# Substitutions in an antibody Fv directed against CpcD

The antibody covers a surface of cyanobacterial CpcD formed by a helix and the neighbouring strands and loops. The helix presents acidic side chains at one end and basic ones further along, while its nonpolar residues join those of the strands in a hydrophobic patch.

Target sequence: MTHTYTPDSYRPYIIVASFPGQLPRAICRLYNQIDADDQVRFLQRQVGQGSFFVVFDPPQVLSEQK

Starting design: VH: EVQLVQSGAEVKKPGASVKVSCKASGYTSNILFLHWVRQAPGQGLEWIGGIFLPPGVPKYRQKFQGRVTMTADTSTSTVYMELSSLRSEDTAVYYCARGGFYDSSGNLLHYLDVWGQGTLVTVSS VL: DVQVTQSPSSLSASVGDRVTITCRSSQSLLNSIGKNDLSWYLHKPGKAPQLLIYEGSNRASGVPDRFSGSGSGTDFTLTISSLQPEDFATYYCMQMYDFPSTFGQGTKVEIK

Predicted complex (target, then binder):
Amino acid sequence: MTHTYTPDSYRPYIIVASFPGQLPRAICRLYNQIDADDQVRFLQRQVGQGSFFVVFDPPQVLSEQK
Amino acid sequence: EVQLVQSGAEVKKPGASVKVSCKASGYTSNILFLHWVRQAPGQGLEWIGGIFLPPGVPKYRQKFQGRVTMTADTSTSTVYMELSSLRSEDTAVYYCARGGFYDSSGNLLHYLDVWGQGTLVTVSS
Amino acid sequence: DVQVTQSPSSLSASVGDRVTITCRSSQSLLNSIGKNDLSWYLHKPGKAPQLLIYEGSNRASGVPDRFSGSGSGTDFTLTISSLQPEDFATYYCMQMYDFPSTFGQGTKVEIK
Repeated sequence: MTHTYTPDSYRPYIIVASFPGQLPRAICRLYNQIDADDQVRFLQRQVGQGSFFVVFDPPQVLSEQK
Repeated sequence: EVQLVQSGAEVKKPGASVKVSCKASGYTSNILFLHWVRQAPGQGLEWIGGIFLPPGVPKYRQKFQGRVTMTADTSTSTVYMELSSLRSEDTAVYYCARGGFYDSSGNLLHYLDVWGQGTLVTVSS
Repeated sequence: DVQVTQSPSSLSASVGDRVTITCRSSQSLLNSIGKNDLSWYLHKPGKAPQLLIYEGSNRASGVPDRFSGSGSGTDFTLTISSLQPEDFATYYCMQMYDFPSTFGQGTKVEIK
């Protein structure tokens, strides 16, 4: 059994901005879900247009390749 | 590092319009908001509005609603503030500043850390 | 709208004095992750404003240790522990919790 972690590079939470007529845009990646949710609430409140949301996109399982 | 460079001083007559530019250089991909702040002689700092980038969604202090327009040109990393129907009390130094941006750890920072050099707008007859 | 009010509007002080400036917000500036969206700036004529304190209590890079911020929620304080000649300036608090962002009216620190 081996577990490997990458604390500085592990940021599975993506904040996404979506505006009509544009492709969704990844703004930032974060480690902490609570921080990500707070940033989305701030952006939704401050910008007042479009939509902001968090996407969970973890890395694929860290394992040896075939 | 991010730098903000503004256009030069302007002298205008009452009733005219002024358009001040703010060009960002350096690492600009983390900037989400640019703000405009002014100071009239003998007065304090006054927030005029901010713009979310991209796509360029402005928010204005109600006092300026209807007279101010903020726009962005992402191809040149430049934000503009246009103030119309100028009056003598609009004489001020106008600053742009970045104030919603991400650090390298993904934290959204809510303060004005980088300021342009200021643009003096004088409104006189 | 969120308003912030500073006290005093001005003060006279000598080099070496301890200076305290207060900022009161009309509503709490404490966000859901426990950080205050309140910052302090120094402004001198002919120069752009300079960030001193962010998130209520954190010193910005390059700001001397004599500057400190404290408080949370609605009540905040900027303290200069030993005033230096370069500290004679006008100081502003600013909330960025919600748009429109707002500055306090300023506190002018003058040499006695």

Residues are numbered sequentially along each chain, not by an antibody scheme. All structures and changes in binding described here come from computation, with no laboratory measurement. Each mutant is compared with its parent, the best design up to that point.

## Mutant 1

Our model suggests that changing heavy-chain leucine 32 to isoleucine, in CDR-H1, has little effect on recognition of the target. Leu32 rests against target Ile27 on a strand. The isoleucine cannot be placed reliably, so whether it preserves this contact is unknown. The parent is retained.

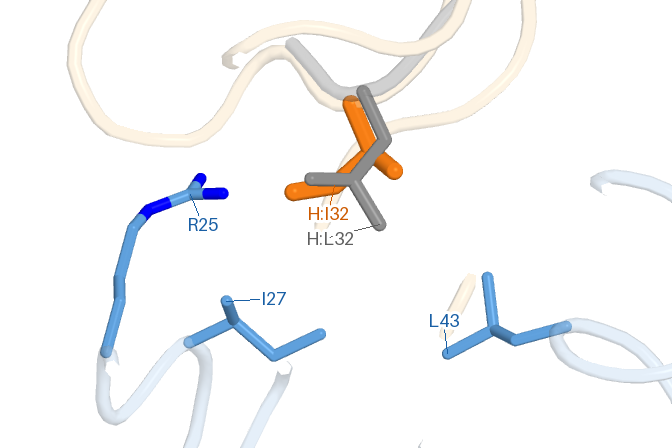
Heavy-chain leucine 32 to isoleucine near target Arg25, Ile27 and Leu43, with the old side chain gray, the new one orange and target residues blue. In every panel, a dashed line is a polar contact in that particular model; the text goes by what most predictions agree on, which may be fewer bonds.

## Mutant 2

Carrying heavy-chain leucine 108 to isoleucine, in CDR-H3, the antibody is predicted to bind like the parent. Leu108 lies against Gln39, Phe42 and Leu43 of the target helix. Isoleucine gives up Phe42 but adds a backbone hydrogen bond to Gln39, while heavy-chain Tyr102 loses its bond to that residue. These changes may roughly cancel, and leucine stays.

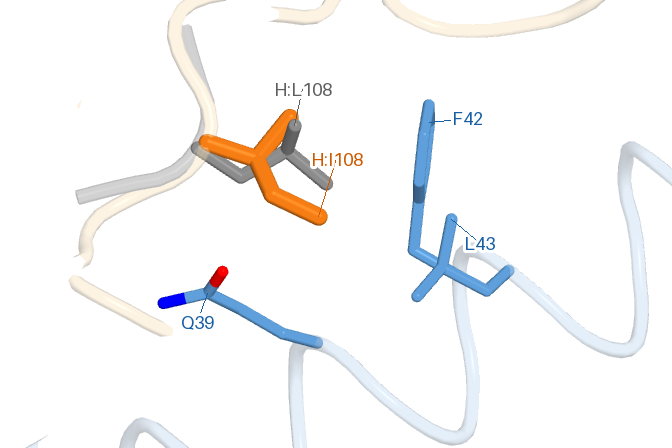
Heavy-chain leucine 108 to isoleucine beside target Gln39, Phe42 and Leu43.

## Mutant 3

We would call heavy-chain phenylalanine 33 to isoleucine, in CDR-H1, a predicted loss for binding. The ring covers target Leu43 and Val47. The mutant's geometry is uncertain, but a smaller, branched side chain plausibly fills this hydrophobic site less well. Phenylalanine is kept.

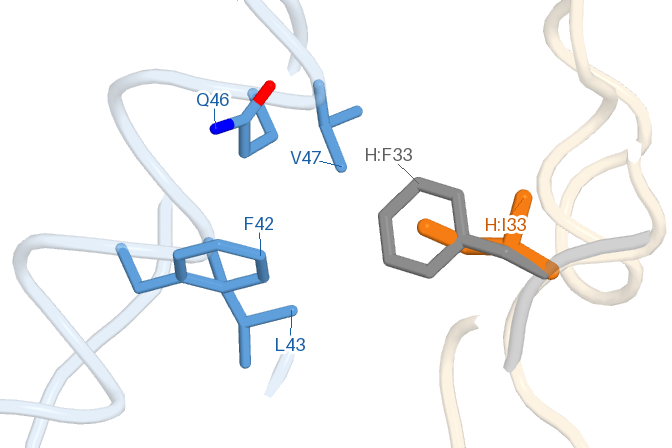
Heavy-chain phenylalanine 33 to isoleucine, overlaid on the parent's pose, with target Phe42, Leu43, Gln46 and Val47.

## Mutant 4

Light-chain aspartate 98 to serine, when placed in the parent's CDR-L3, shifts predicted binding unfavorably. Asp98 forms a salt bridge with target Arg45. Serine has no dependable modelled position, but it cannot supply the charge, which may explain the decline. The substitution is dropped.

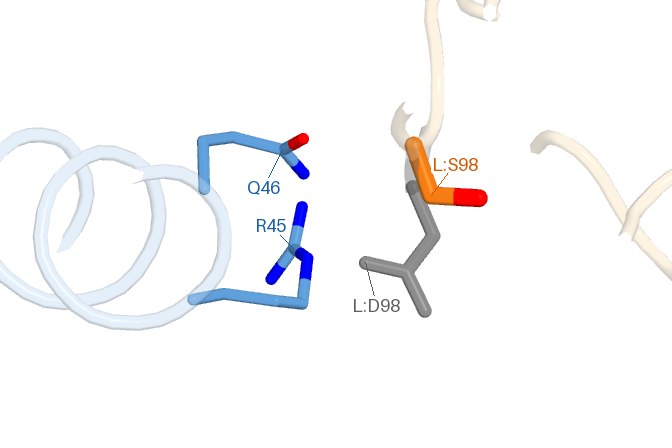
Light-chain aspartate 98 to serine near target Arg45 and Gln46.

## Mutant 5

Our model suggests that light-chain serine 32 to tryptophan (CDR-L1), together with light-chain phenylalanine 99 to leucine (CDR-L3), hinders recognition. Ser32 hydrogen-bonds to target Asp38 and Arg41, and Phe99 meets target Gln46 through packing and a backbone hydrogen bond. Neither replacement is located with confidence. A bulky indole may suit the charged site poorly, but the two effects cannot be separated, and neither change is kept.

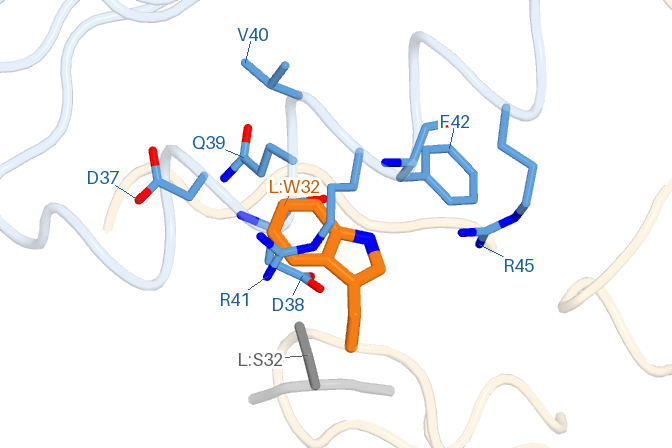
Light-chain serine 32 to tryptophan, overlaid on the parent's pose, with target residues including Asp38, Arg41, Phe42 and Arg45.

## Mutant 6

With light-chain isoleucine 33 changed to asparagine, in CDR-L1, the antibody is predicted to bind better than the parent. Isoleucine presses against target Ile34, Asp35 and Asp38, whereas asparagine hydrogen-bonds to both aspartates. An amide plausibly suits this acidic end of the helix, although heavy-chain Phe33 and Phe52 also gain helix contacts that may contribute. This mutant becomes the parent.

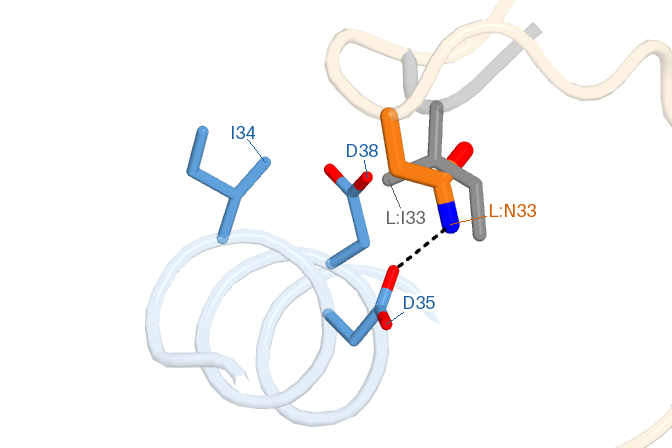
Light-chain isoleucine 33 to asparagine beside target Ile34, Asp35 and Asp38.

## Mutant 7

We rate light-chain methionine 96 to isoleucine, in CDR-L3, a setback for computed binding. Met96 packs against target Phe42, while isoleucine only grazes Phe42 and Gln46. Heavy-chain Phe33 loses its contact with that ring too. The longer, flexible methionine probably reaches where a branched residue cannot, and it is retained.

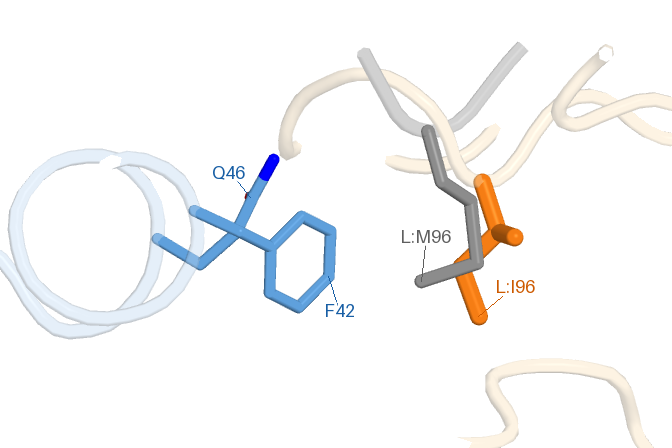
Light-chain methionine 96 to isoleucine near target Phe42 and Gln46.

## Mutant 8

Heavy-chain phenylalanine 33 to tyrosine (CDR-H1) and asparagine 107 to glutamine (CDR-H3), when introduced together, weaken predicted binding sharply. Phe33 now sits among target Phe42, Leu43, Gln46 and Val47, whereas Asn107 only skims the target. Neither new residue can be positioned reliably. Burying a hydroxyl in a largely nonpolar site could be costly, but the tyrosine is not tested alone. Both are discarded.

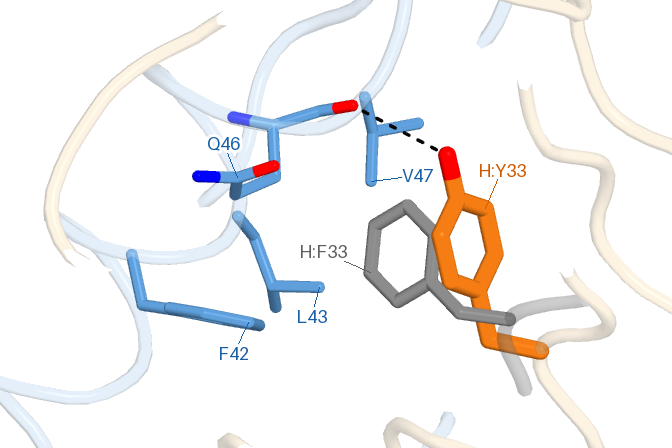
Heavy-chain phenylalanine 33 to tyrosine among target Phe42, Leu43, Gln46 and Val47.

## Mutant 9

Our model suggests that heavy-chain histidine 110 to arginine (CDR-H3), with light-chain phenylalanine 99 to serine (CDR-L3), enhances recognition. Arginine preserves the histidine's packing against target Phe42 and adds a salt bridge to Asp38, though it approaches the like charge of Arg45. Ser99 packs against target Gln46, which Phe99 hardly reaches in this parent. The salt bridge is an attractive explanation, but the credit belongs to the pair, and both are carried forward.

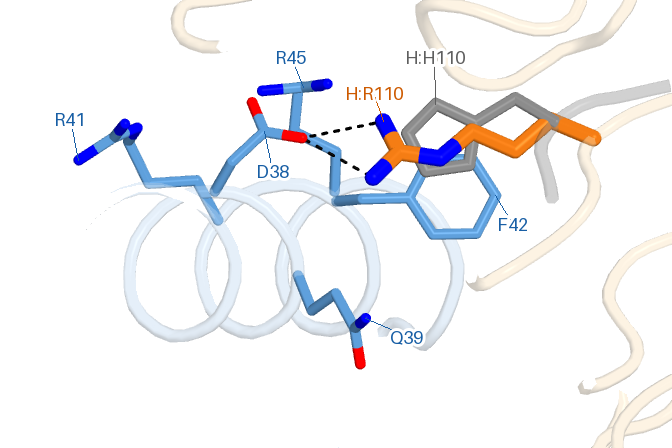
Heavy-chain histidine 110 to arginine with target Asp38, Gln39, Arg41, Phe42 and Arg45.

## Mutant 10

Carrying heavy-chain asparagine 107 to glycine and light-chain serine 99 to glycine, the antibody is expected to bind worse than the parent. Position 107 remains peripheral, Gly99 largely gives up target Gln46, and heavy-chain Tyr102 loses its hold on target Gln39. These losses, or greater flexibility in both CDR3 loops, may outweigh a restored salt bridge between light-chain Asp98 and target Arg45. The parent stands.

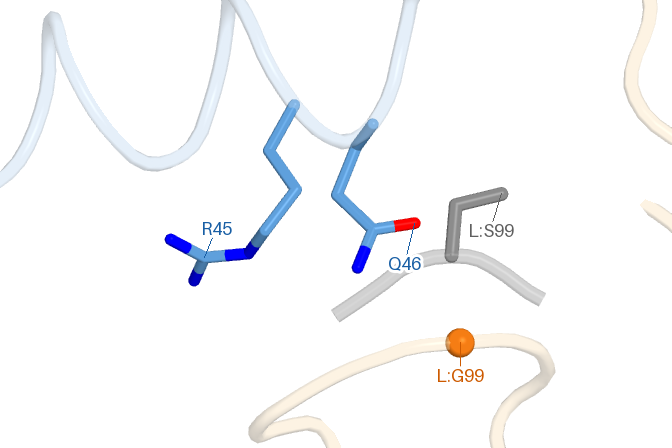
Light-chain serine 99 to glycine near target Arg45 and Gln46.

## Mutant 11

We would call the reversion of light-chain asparagine 33 to isoleucine neutral for predicted binding. A hydrogen bond to target Asp35 gives way to packing against Ile34 and Asp35. Light-chain Ser32 gains contacts with target Asp38, and light-chain Asp98 pairs with target Arg45, perhaps compensating. The advantage of asparagine thus appears to depend on its surroundings, though it stays in the parent.

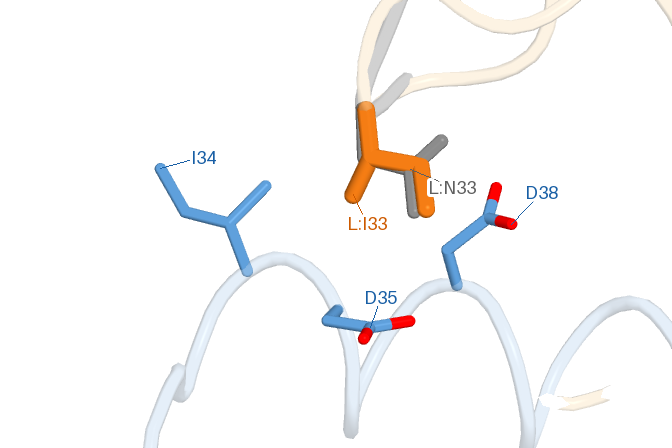
Light-chain asparagine 33 to isoleucine beside target Ile34, Asp35 and Asp38.

## Mutant 12

Heavy-chain proline 55 to phenylalanine, when placed in CDR-H2, shifts predicted binding favorably. Proline touches target Phe19 and Gln22, and phenylalanine extends that footprint to Ala17 and Arg25. Neighbouring heavy-chain Pro54 moves its packing from target Arg25 to Ile27. The larger ring probably buries more of this strand-and-loop surface, and the mutant becomes the parent.

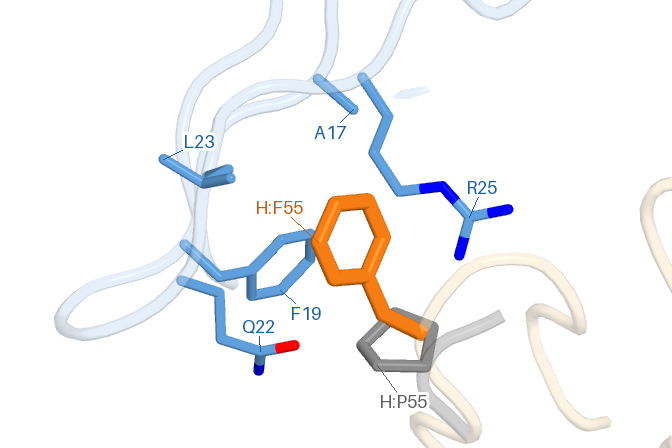
Heavy-chain proline 55 to phenylalanine with target Ala17, Phe19, Gln22, Leu23 and Arg25.

## Mutant 13

Our model suggests that heavy-chain serine 105 to glutamine, in CDR-H3, leaves recognition essentially unchanged. Serine merely brushes target Arg11, and glutamine makes only glancing contact with Asp8 and Arg11. The extra length apparently secures nothing at this edge of the interface, and serine remains.

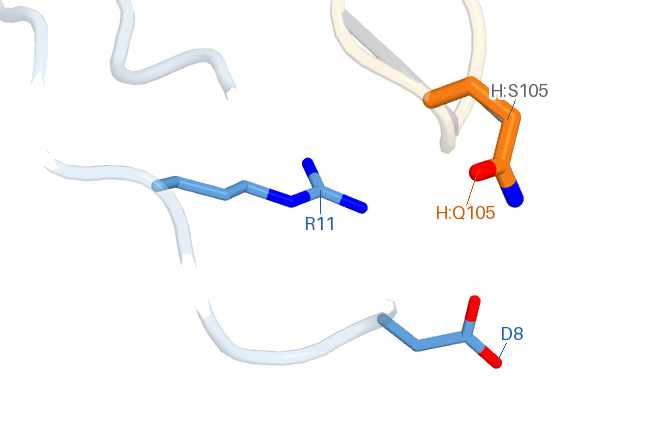
Heavy-chain serine 105 to glutamine near target Asp8 and Arg11.

## Mutant 14

With heavy-chain serine 105 to arginine and light-chain aspartate 98 to proline, the antibody is predicted to bind worse than the parent. Both original residues make marginal contact. Arg105 forms a salt bridge with target Asp8 and Pro98 a backbone hydrogen bond with target Arg45, while light-chain Asn31 loses its bond to Arg45. These mixed changes do not readily explain the decline. Neither substitution is adopted.

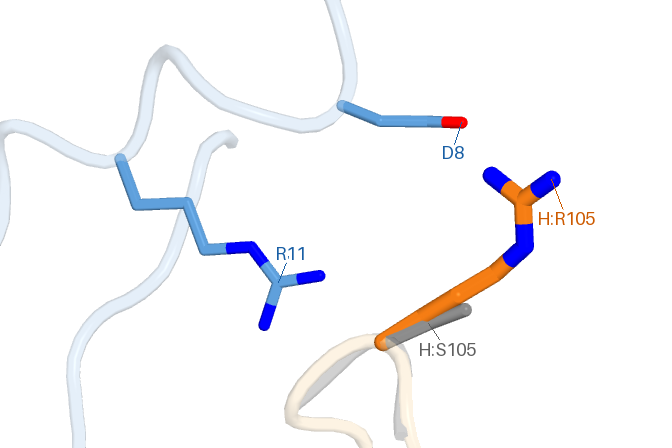
Heavy-chain serine 105 to arginine near target Asp8 and Arg11.

## Mutant 15

We rate light-chain aspartate 98 to serine, in the present parent, neutral for computed binding. Unlike in mutant 4, the aspartate has no salt bridge to lose. Serine lies against target Arg45, which gains a salt bridge with light-chain Asp37. This different setting may explain why the same substitution is now tolerated. The parent is unchanged.

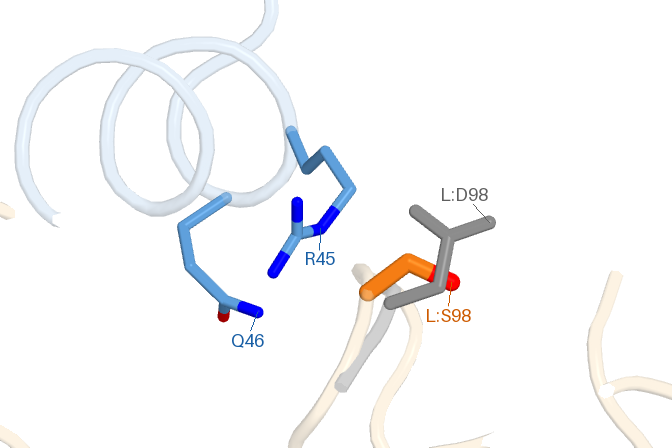
Light-chain aspartate 98 to serine beside target Arg45 and Gln46.

## Mutant 16

Light-chain tyrosine 97 to leucine and serine 99 to isoleucine, placed together in CDR-L3, shift predicted binding unfavorably. Leucine keeps the tyrosine's backbone hydrogen bond to target Arg45 but loses its packing there and its backbone bond to Gln46. Ile99, like serine, contacts Gln46, while light-chain Met96 parts from target Phe42. A looser fit along the helix may be responsible, though neither substitution is isolated. Both are set aside.

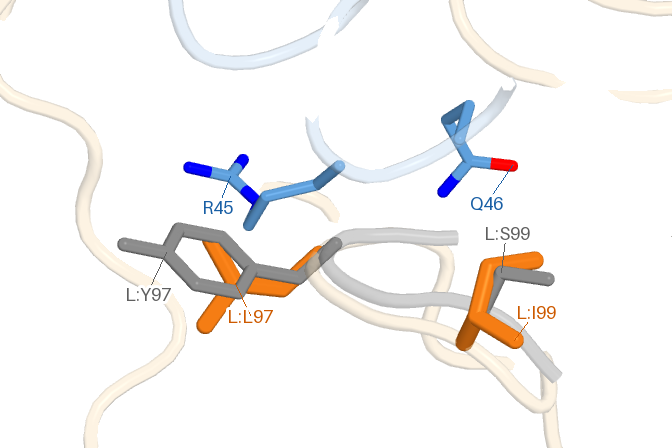
Light-chain tyrosine 97 to leucine and serine 99 to isoleucine with target Arg45 and Gln46.

## The resulting design

Mutant 12 is the best design overall, with a confidently modelled interface and predicted binding far better than that of the start. It carries heavy-chain proline 55 to phenylalanine and histidine 110 to arginine, with light-chain isoleucine 33 to asparagine and phenylalanine 99 to serine.

Final design: VH: EVQLVQSGAEVKKPGASVKVSCKASGYTSNILFLHWVRQAPGQGLEWIGGIFLPFGVPKYRQKFQGRVTMTADTSTSTVYMELSSLRSEDTAVYYCARGGFYDSSGNLLRYLDVWGQGTLVTVSS VL: DVQVTQSPSSLSASVGDRVTITCRSSQSLLNSNGKNDLSWYLHKPGKAPQLLIYEGSNRASGVPDRFSGSGSGTDFTLTISSLQPEDFATYYCMQMYDSPSTFGQGTKVEIK

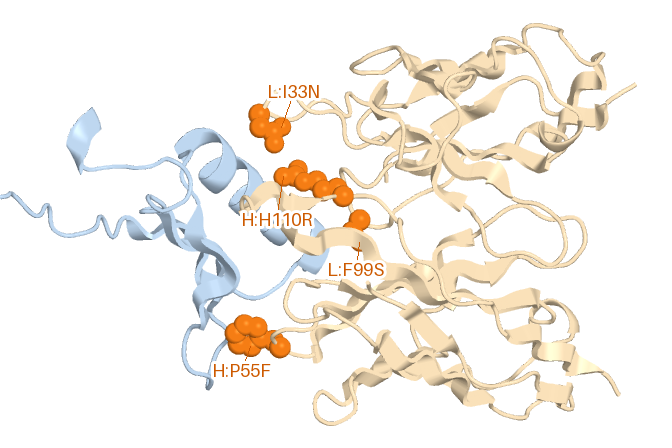
The final complex, with the target pale blue, the antibody pale orange and side chains that differ from the start as orange spheres.

## What the target asks of a binder

The predictions favor aromatic coverage of the hydrophobic patch, with heavy-chain Phe33 over target Leu43 and Val47 and heavy-chain Phe55 over target Ala17 and Phe19. Heavy-chain positions 32 and 108 accept leucine or isoleucine, and heavy-chain Tyr102 spans the strand and the helix.

Around target Asp38, they favor polar or positive partners: heavy-chain Arg110, assessed only alongside light-chain Ser99, and light-chain Asn33, whose advantage depends on context. Further along the helix, the preferred CDR-L3 sets Met96 against target Phe42 and Tyr97 against target Arg45. An acid at light-chain position 98 appears to matter when it pairs with that arginine.

The predictions argue against isoleucine at heavy-chain position 33 or light-chain position 96. More tentatively, because the evidence comes from double mutants, they disfavor tyrosine at heavy-chain position 33, tryptophan at light-chain position 32, and the glycine and proline substitutions tried in the CDR3 loops. An added salt bridge at the rim is no guarantee of better predicted binding.